An antibody Fv against the adapter protein ClpS

The target is the ATP-dependent Clp protease adapter protein ClpS from Micrococcales: MTAMPDVLSSPEIRESTEKAWRLIVWNDPVNLMSYVSYVFRSYFGFSPEKADKLMLQVHHDGFCTVRSGAREAIESDVHAMHGFGLQATMTQEA

The starting Fv, with its heavy chain (HC) and light chain (LC) each numbered sequentially, is: VH: EVQLVQSGAEVKKPGESLKISCKGSGYDFANHFVGWVRQMPGKGLEWMGIIYPGISNTRYSPSFQGQVTISADKSITTAYLQWSSLKASDTAMYYCARQVYLGESAQLDLWGQGTLVTVSS VL: DIVMTQTPLSSPVTLGQPASISCRSSQSLLNVYDVDALSWLQQRPGQPPRLLIYEASNRASGVPDRFSGSGAGTDFTLKISRVEAEDVGVYYCMQSVRAPYTFGGGTKVEIK

Backbone model:
């Protein structure tokens, strides 16, 4: 029996029907750009360069997509972003 | 069936208000972006803006900021585009489209049938 | 804003022959995830647009393999290997690297 860190990736997954989810982080007037970049580095482990590029996209476009994953993982990310004081939602990939 | 169905064609006079609708079905409407695209007669496509219905967050193209209002009612899975005072130059076909992520980029993967708006004296 | 320039404006082709459409952007379309955020849309007469190609070269679901996309950075091409009657319409490139998303001016493919 697989005790299955990969069970969700194995038989039922066949990837044939399940779509990944994406984390969306939204711009807001309260948080400094440097703080947003800090959260991206510290929580996701991104390089300073990637964190700054994503932060600038949030500022310019009003939001960015940060990463994709299984529903539960992205739900956990949304809760973490709320804990950091950032606005976040999630969308399912096509 | 996954689809976007728009309200019917409109014939209006300058100065009148208008609200057209785009009803999504067969998918999780609240958690997907809806975008609006204008096509003026005989012309190409123009991205007007998007809404994320789950929290009603909107972003407009600068060309349309202040010219239209994009809104949604997630309880009836419907997005809206509205004008407070129509101009003859608003005569166009208006499409709604679902914006999703395929791979690592945004795409307009599902389109409504369009709503023709004609504004003339 | 990123300006998208398509050529040709019109592409009359003989049935069964290839067609090639060019799209050039005023800035690189490479996004923060290192993909080219360039798509191709088809608009048949009297119909809404339809997604054909995403990320420069990936066909959307249900799109025949006679459609192929290529290119990177600022220069992109859509090819139809053998034009069929149902391929008549206007083709648009679109960038989604950053808002406002912008389209090329369109290329009309028609049978001569």
């Amino acid at each position: 029996m697989t005790a299955m860190p990969d069970v969700l990736s194995s038989p039922e997954i066949r990837e044939s029907t399940e779509k990944a989810w994406r984390l969306i982080v939204w711009n807001d007037p309260v948080n400094l750009m440097s703080y947003v970049s800090y959260v991206f580095r510290s929580y996701f482990g991104f390089s300073p360069e990637k964190a700054d590029k994503l932060m600038l996209q949030v500022h310019h476009d009003g939001f960015c997509t940060v990463r994709s994953g299984a529903r539960e993982a992205i739900e956990s990310d949304v809760h973490a972003m709320h804990g950091f004081g950032l606005q976040a939602t999630m969308t399912q990939e096509a | 069936e996954v689809q976007l169905v728009q309200s019917g064609a409109e014939v209006k006079k300058p100065g009148e208000s208008l609200k057209i609708s785009c009803k999504g079905s067969g998918y999780d409407f609240a958690n997907h972006f809806v975008g609006w695209v204008r096509q003026m007669p005989g012309k190409g496509l123009e991205w007007m803006g998007i809404i994320y219905p789950g929290i009603s967050n909107t972003r407009y193209s600068p060309s349309f900021q202040g010219q239209v209002t994009i809104s949604a009612d997630k309880s009836i899975t419907t997005a809206y585009l509205q004008w407070s005072s129509l101009k003859a130059s608003d005569t166009a076909m208006y499409y709604c489209a679902r914006q999703v992520y395929l791979g690592e980029s945004a795409q307009l993967d599902l389109w409504g049938q369009g709503t023709l708006v004609t504004v003339s004296s | 804003d990123i300006v998208m320039t398509q050529t040709p404006l019109s592409s009359p082709v003989t049935l069964g022959q290839p067609a090639s459409i060019s799209c050039r952007s005023s800035q690189s379309l490479l996004n923060v995830y290192d993909v080219d955020a360039l798509s191709w849309l088809q608009q048949r007469p009297g119909q809404p647009p339809r997604l054909l190609i995403y990320e420069a070269s990936n066909r959307a679901s249900g799109v025949p393999d006679r459609f192929s996309g290529s290119g990177a950075g600022t220069d992109f091409t859509l090819k139809i290997s053998r034009v069929e009657a149902e391929d008549v319409g206007v083709y648009y490139c679109m960038q989604s690297v950053r808002a406002p998303y912008t389209f090329g001016g369109g290329t009309k493919v028609e049978i001569k």

All structures and effects on binding described here come from computed models of the complex, not from measurement.

The first design, HC H32→L, is predicted to improve binding. The histidine hydrogen-bonds to the backbone of target Q92, whereas leucine rests against that residue. HC N31 also gains contact with target W21, and HC Y52 with target M90. Nonpolar packing here may be worth more than the hydrogen bond. This design becomes the running best.

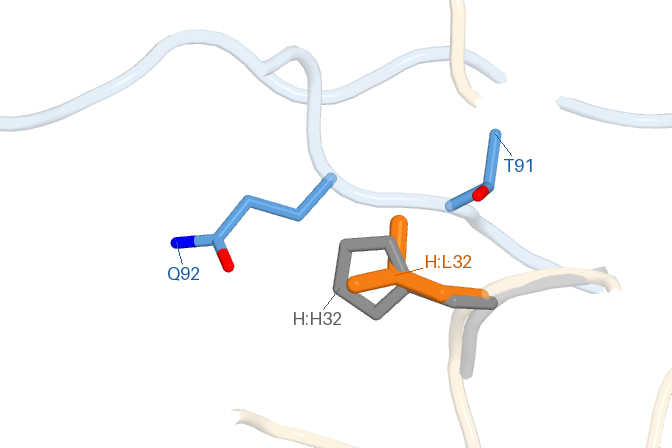
HC H32→L beside target T91 and Q92, with the old side chain gray, the new one orange and target residues blue. Throughout, dashed lines are the polar contacts of just the one model drawn; only those that persist from model to model count as bonds in the text.

HC G103→D is expected to hurt badly. The glycine backbone hydrogen-bonds to target R22, but with aspartate the model finds no reliable binding arrangement. Although an acid near arginine looks attractive, the loop may need glycine's small size or conformational freedom. Glycine stays.

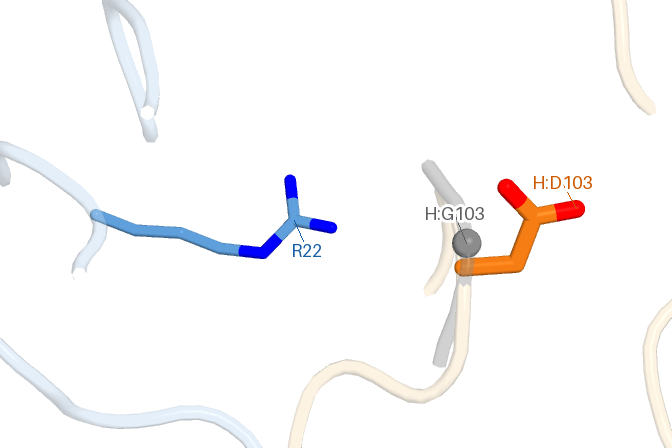
HC G103→D with target R22.

With HC Y101→E, the Fv is far less likely to bind, by the model. Tyrosine lies against target R22, T65 and T91 and shares a backbone hydrogen bond with target A94. The variant cannot be placed with confidence and is dropped. A flexible, charged side chain is probably a poor substitute for the ring's broad surface.

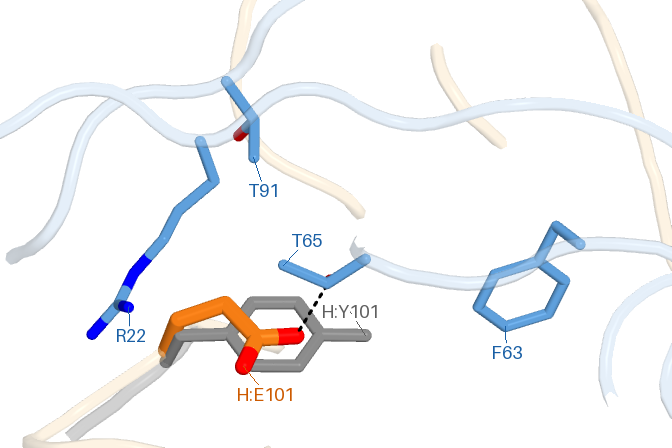
HC Y101→E among target R22, F63, T65 and T91.

The combination HC Y52→K/I55→T/V100→L/E104→K is predicted to impair binding severely. In the running best, HC Y52 covers target I24, W26, T89 and M90, HC I55 meets target Q87 and T89, and HC V100 touches target A94. HC E104 forms a salt bridge with target R22. The variant has no dependable structure and is discarded. Charge reversal beside arginine and loss of the ring are plausible causes, but neither is isolated.

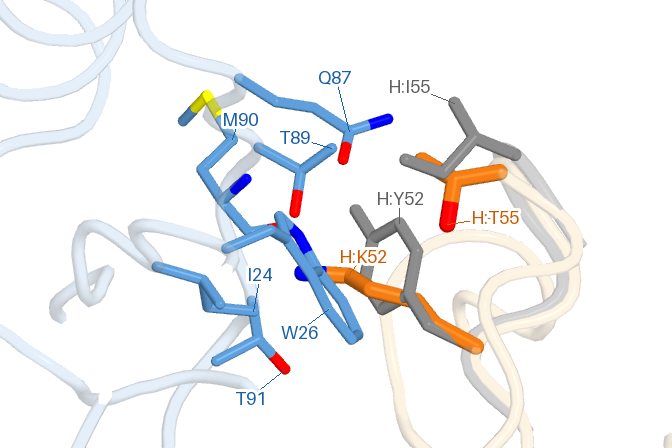
HC Y52→K/I55→T laid onto the earlier design's pose, with target I24, W26, Q87, T89, M90 and T91.

On its own, HC I55→L is expected to hurt greatly. Isoleucine sits against target Q87 and T89, while its isomer leaves the docking uncertain. Branching close to the backbone may matter for the fit, though the contacts do not explain so large an effect. Isoleucine is retained.

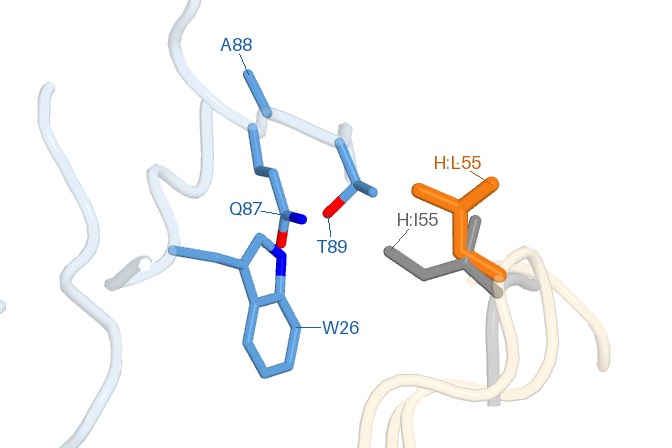
HC I55→L near target W26, Q87, A88 and T89.

HC N57→R together with LC V97→A/R98→Q/A99→I leaves predicted binding about the same. The new arginine stays on target W26 and adds hydrogen bonds to target Q87 and the backbone of target N27. LC I99 extends to target F63, LC Q98 still meets target H60, and LC A97 remains peripheral. However, HC R59 trades its packing on target W26 and F63 for a bond to the backbone of target D61, and HC Y52 loses packing on target M90. Gains and losses may cancel, and none of the swaps is kept.

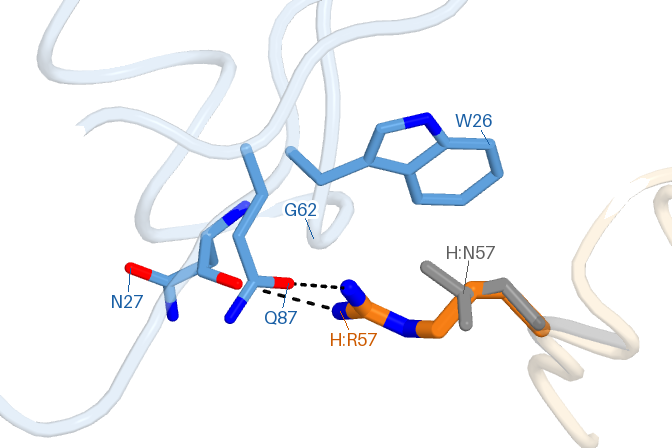
HC N57→R with target W26, N27, G62 and Q87.

HC N31→H is expected to help. Histidine preserves the contact with target W21 and the hydrogen bond from its own backbone to target T91, and it also reaches target M90. Its flat, polar ring probably covers this patch more fully than the small amide does. The swap joins HC L32 in the running best.

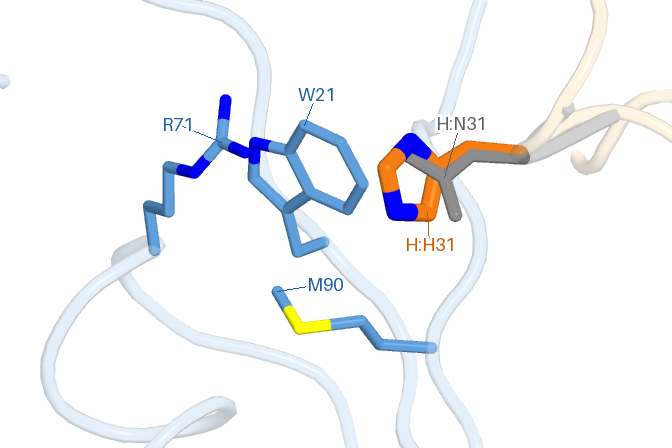
HC N31→H beside target W21, R71 and M90.

Predicted binding is essentially unchanged by LC V97→A. Either side chain only grazes target Q57 and D61, so trimming it presumably costs little. LC V32 picks up a contact with target Q57 without evident benefit, and the running best stands.

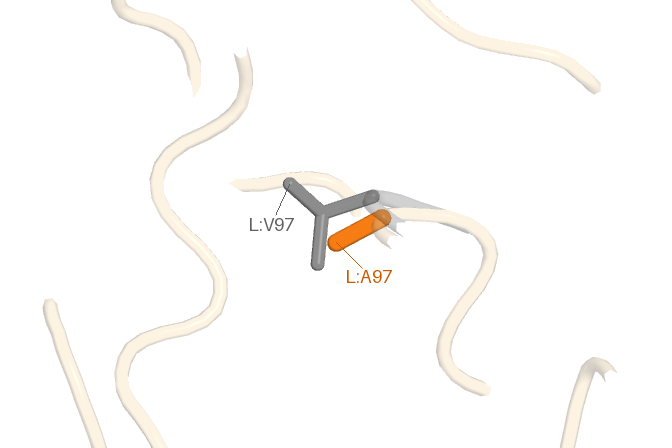
LC V97→A, with no target residue near enough to be drawn.

HC H31→L makes the design much less likely to bind, by the model. Leucine holds on to target W21 and the backbone-mediated bond to target T91, but loses target M90. That is a small visible change for such a drop. Since asparagine also lacks this contact, the site may prefer a planar, polar group to a branched hydrocarbon. Histidine stays.

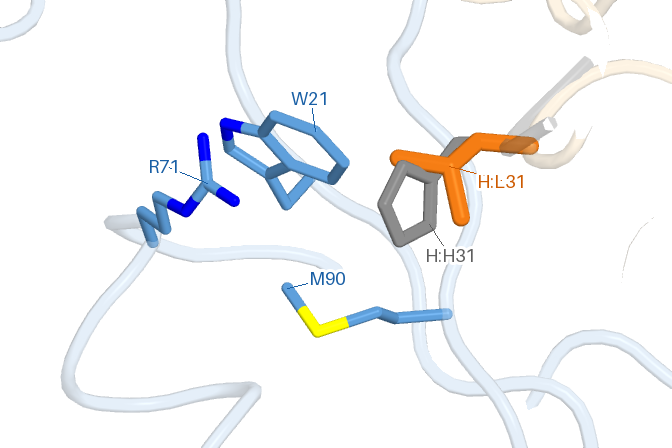
HC H31→L beside target W21, R71 and M90.

HC Y52→Q is predicted to impair binding sharply. Glutamine keeps the hydrogen bond to the backbone of target M90 and adds another to target T89, yet it no longer packs against target I24 or M90. Neighboring contacts shift too: HC F33 exchanges target F63 for T91, HC Y101 exchanges target T65 for I24, and HC R59 leaves target W26. Hydrogen bonding apparently cannot replace a ring lying across these strands, and the swap is rejected.

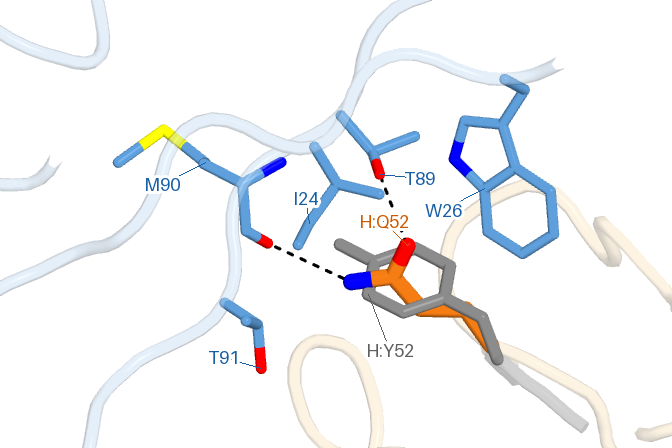
HC Y52→Q with target I24, W26, T89, M90 and T91.

By the model, a design carrying HC N57→F is far less likely to bind. Asparagine touches only target W26, while phenylalanine also reaches target G62 and F63. Meanwhile HC H31 and HC Y52 lose their packing on target M90, and HC I55 parts from target T89. The rigid ring seems to win local contact by disturbing the fit elsewhere, and it is not kept.

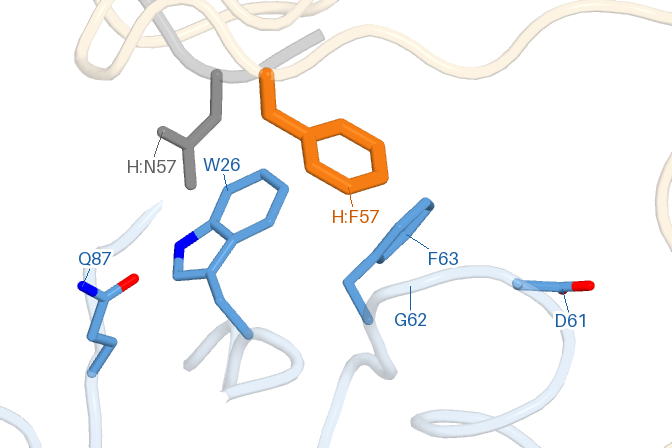
HC N57→F among target W26, D61, G62, F63 and Q87.

At the same position, HC N57→Q is expected to make little difference. Glutamine remains against target W26 and adds a hydrogen bond to target Q87, which may merely replace bonds to water. Together with the earlier arginine design, this suggests that flexible polar side chains are tolerated here without being rewarded. Asparagine remains.

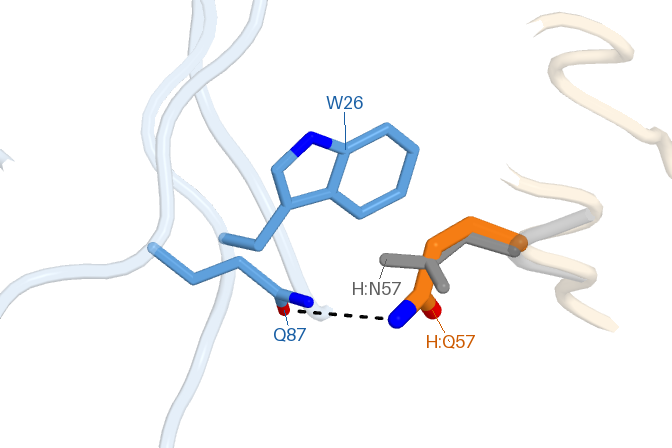
HC N57→Q with target W26 and Q87.

HC Y52→F/G54→D/E104→D combined with LC Y33→F is predicted to improve binding. Lacking the hydroxyl, HC F52 gives up the hydrogen bond and packing with target M90, but keeps target I24, W26 and T89 and adds T91. HC D54 brushes target T89, where glycine has no steady contact, and the shorter HC D104 preserves the salt bridge to target R22. LC F33 leans on target V66 instead of hydrogen-bonding to the backbone of target T65 and V66. HC H31 loses target M90 but gains a backbone hydrogen bond with target Q92. Both hydroxyls appear dispensable in this setting, although no single swap can take the credit. The whole set enters the running best.

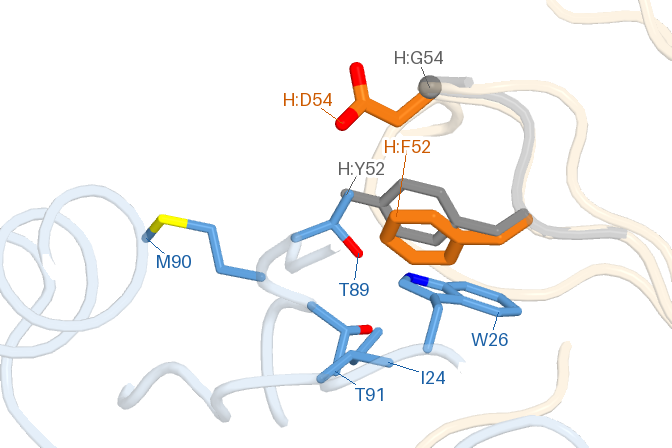
HC Y52→F/G54→D with target I24, W26, T89, M90 and T91.

HC V100→I has no appreciable effect on predicted binding. Both residues lie against target E93 and A94, and HC L32 loses its contact with target Q92. The extra carbon seems to find nothing new at the target's C-terminus, so valine stays.

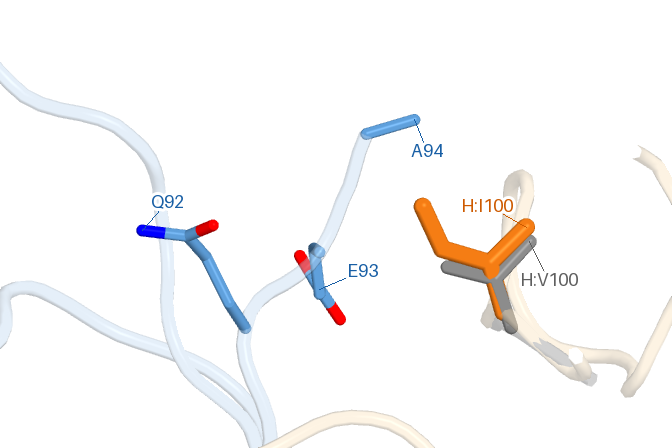
HC V100→I near target Q92, E93 and A94.

HC D28→T/D54→N/V100→K/Y101→W is expected to hurt substantially. HC T28 gains a hydrogen bond to target Q92, HC K100 to the backbone of target E93, and HC H31 to the backbone of target M90, while HC N54 stays marginal. Yet lysine loses valine's packing on target A94. Tryptophan keeps target R22 and T65 and reaches E93, but its backbone no longer bonds to target A94. A looser hold on that terminal residue may outweigh the gains, though the swaps cannot be judged separately. None is carried forward.

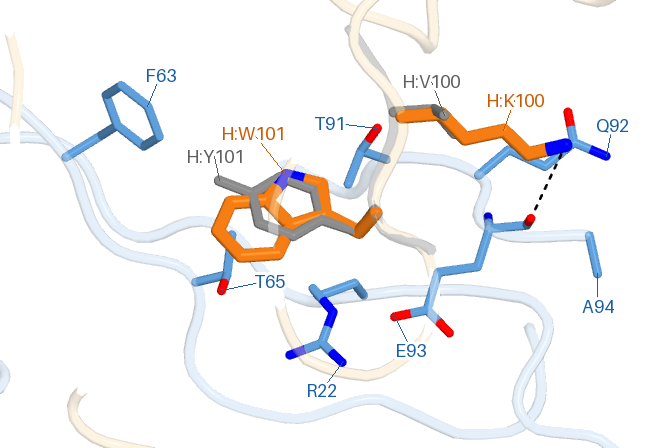
HC V100→K/Y101→W with target R22, F63, T65, T91, Q92, E93 and A94.

The best design overall carries HC N31→H/H32→L/Y52→F/G54→D/E104→D and LC Y33→F, and by the model it is far more likely to bind than the starting Fv: VH: EVQLVQSGAEVKKPGESLKISCKGSGYDFAHLFVGWVRQMPGKGLEWMGIIFPDISNTRYSPSFQGQVTISADKSITTAYLQWSSLKASDTAMYYCARQVYLGDSAQLDLWGQGTLVTVSS VL: DIVMTQTPLSSPVTLGQPASISCRSSQSLLNVFDVDALSWLQQRPGQPPRLLIYEASNRASGVPDRFSGSGAGTDFTLKISRVEAEDVGVYYCMQSVRAPYTFGGGTKVEIK

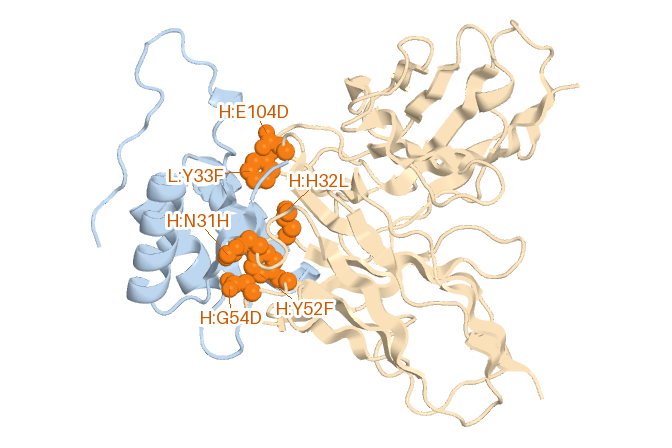
The whole final complex, with the target pale blue, the binder pale orange and side chains that differ from the start as orange spheres.

The predictions favor a binder that covers the strand surface around target I24, W26, F63 and T89 with aromatic and nonpolar side chains, here HC F33, I50, F52 and I55, flanked by HC R59 and a polar residue at HC 57. Near target W21 and Q92, they favor histidine at HC 31 and leucine at HC 32. Target R22 is met by the ring of HC Y101, the backbone of HC G103 and an acid at HC 104, while HC V100, Y101 and L102 hold the target's C-terminus. LC V32 and F33 add nonpolar contact at target K53, L54 and V66, and LC R98 and A99 meet target H60 and D61.

The predictions argue against replacing the rings at HC 52 and 101 with flexible polar side chains, and against leucine at HC 31 or 55, phenylalanine at HC 57 and aspartate at HC 103. Extra hydrogen bonds are an unreliable guide on this surface, where the modelled interface appears to depend more on side chains whose shapes preserve the packing around them.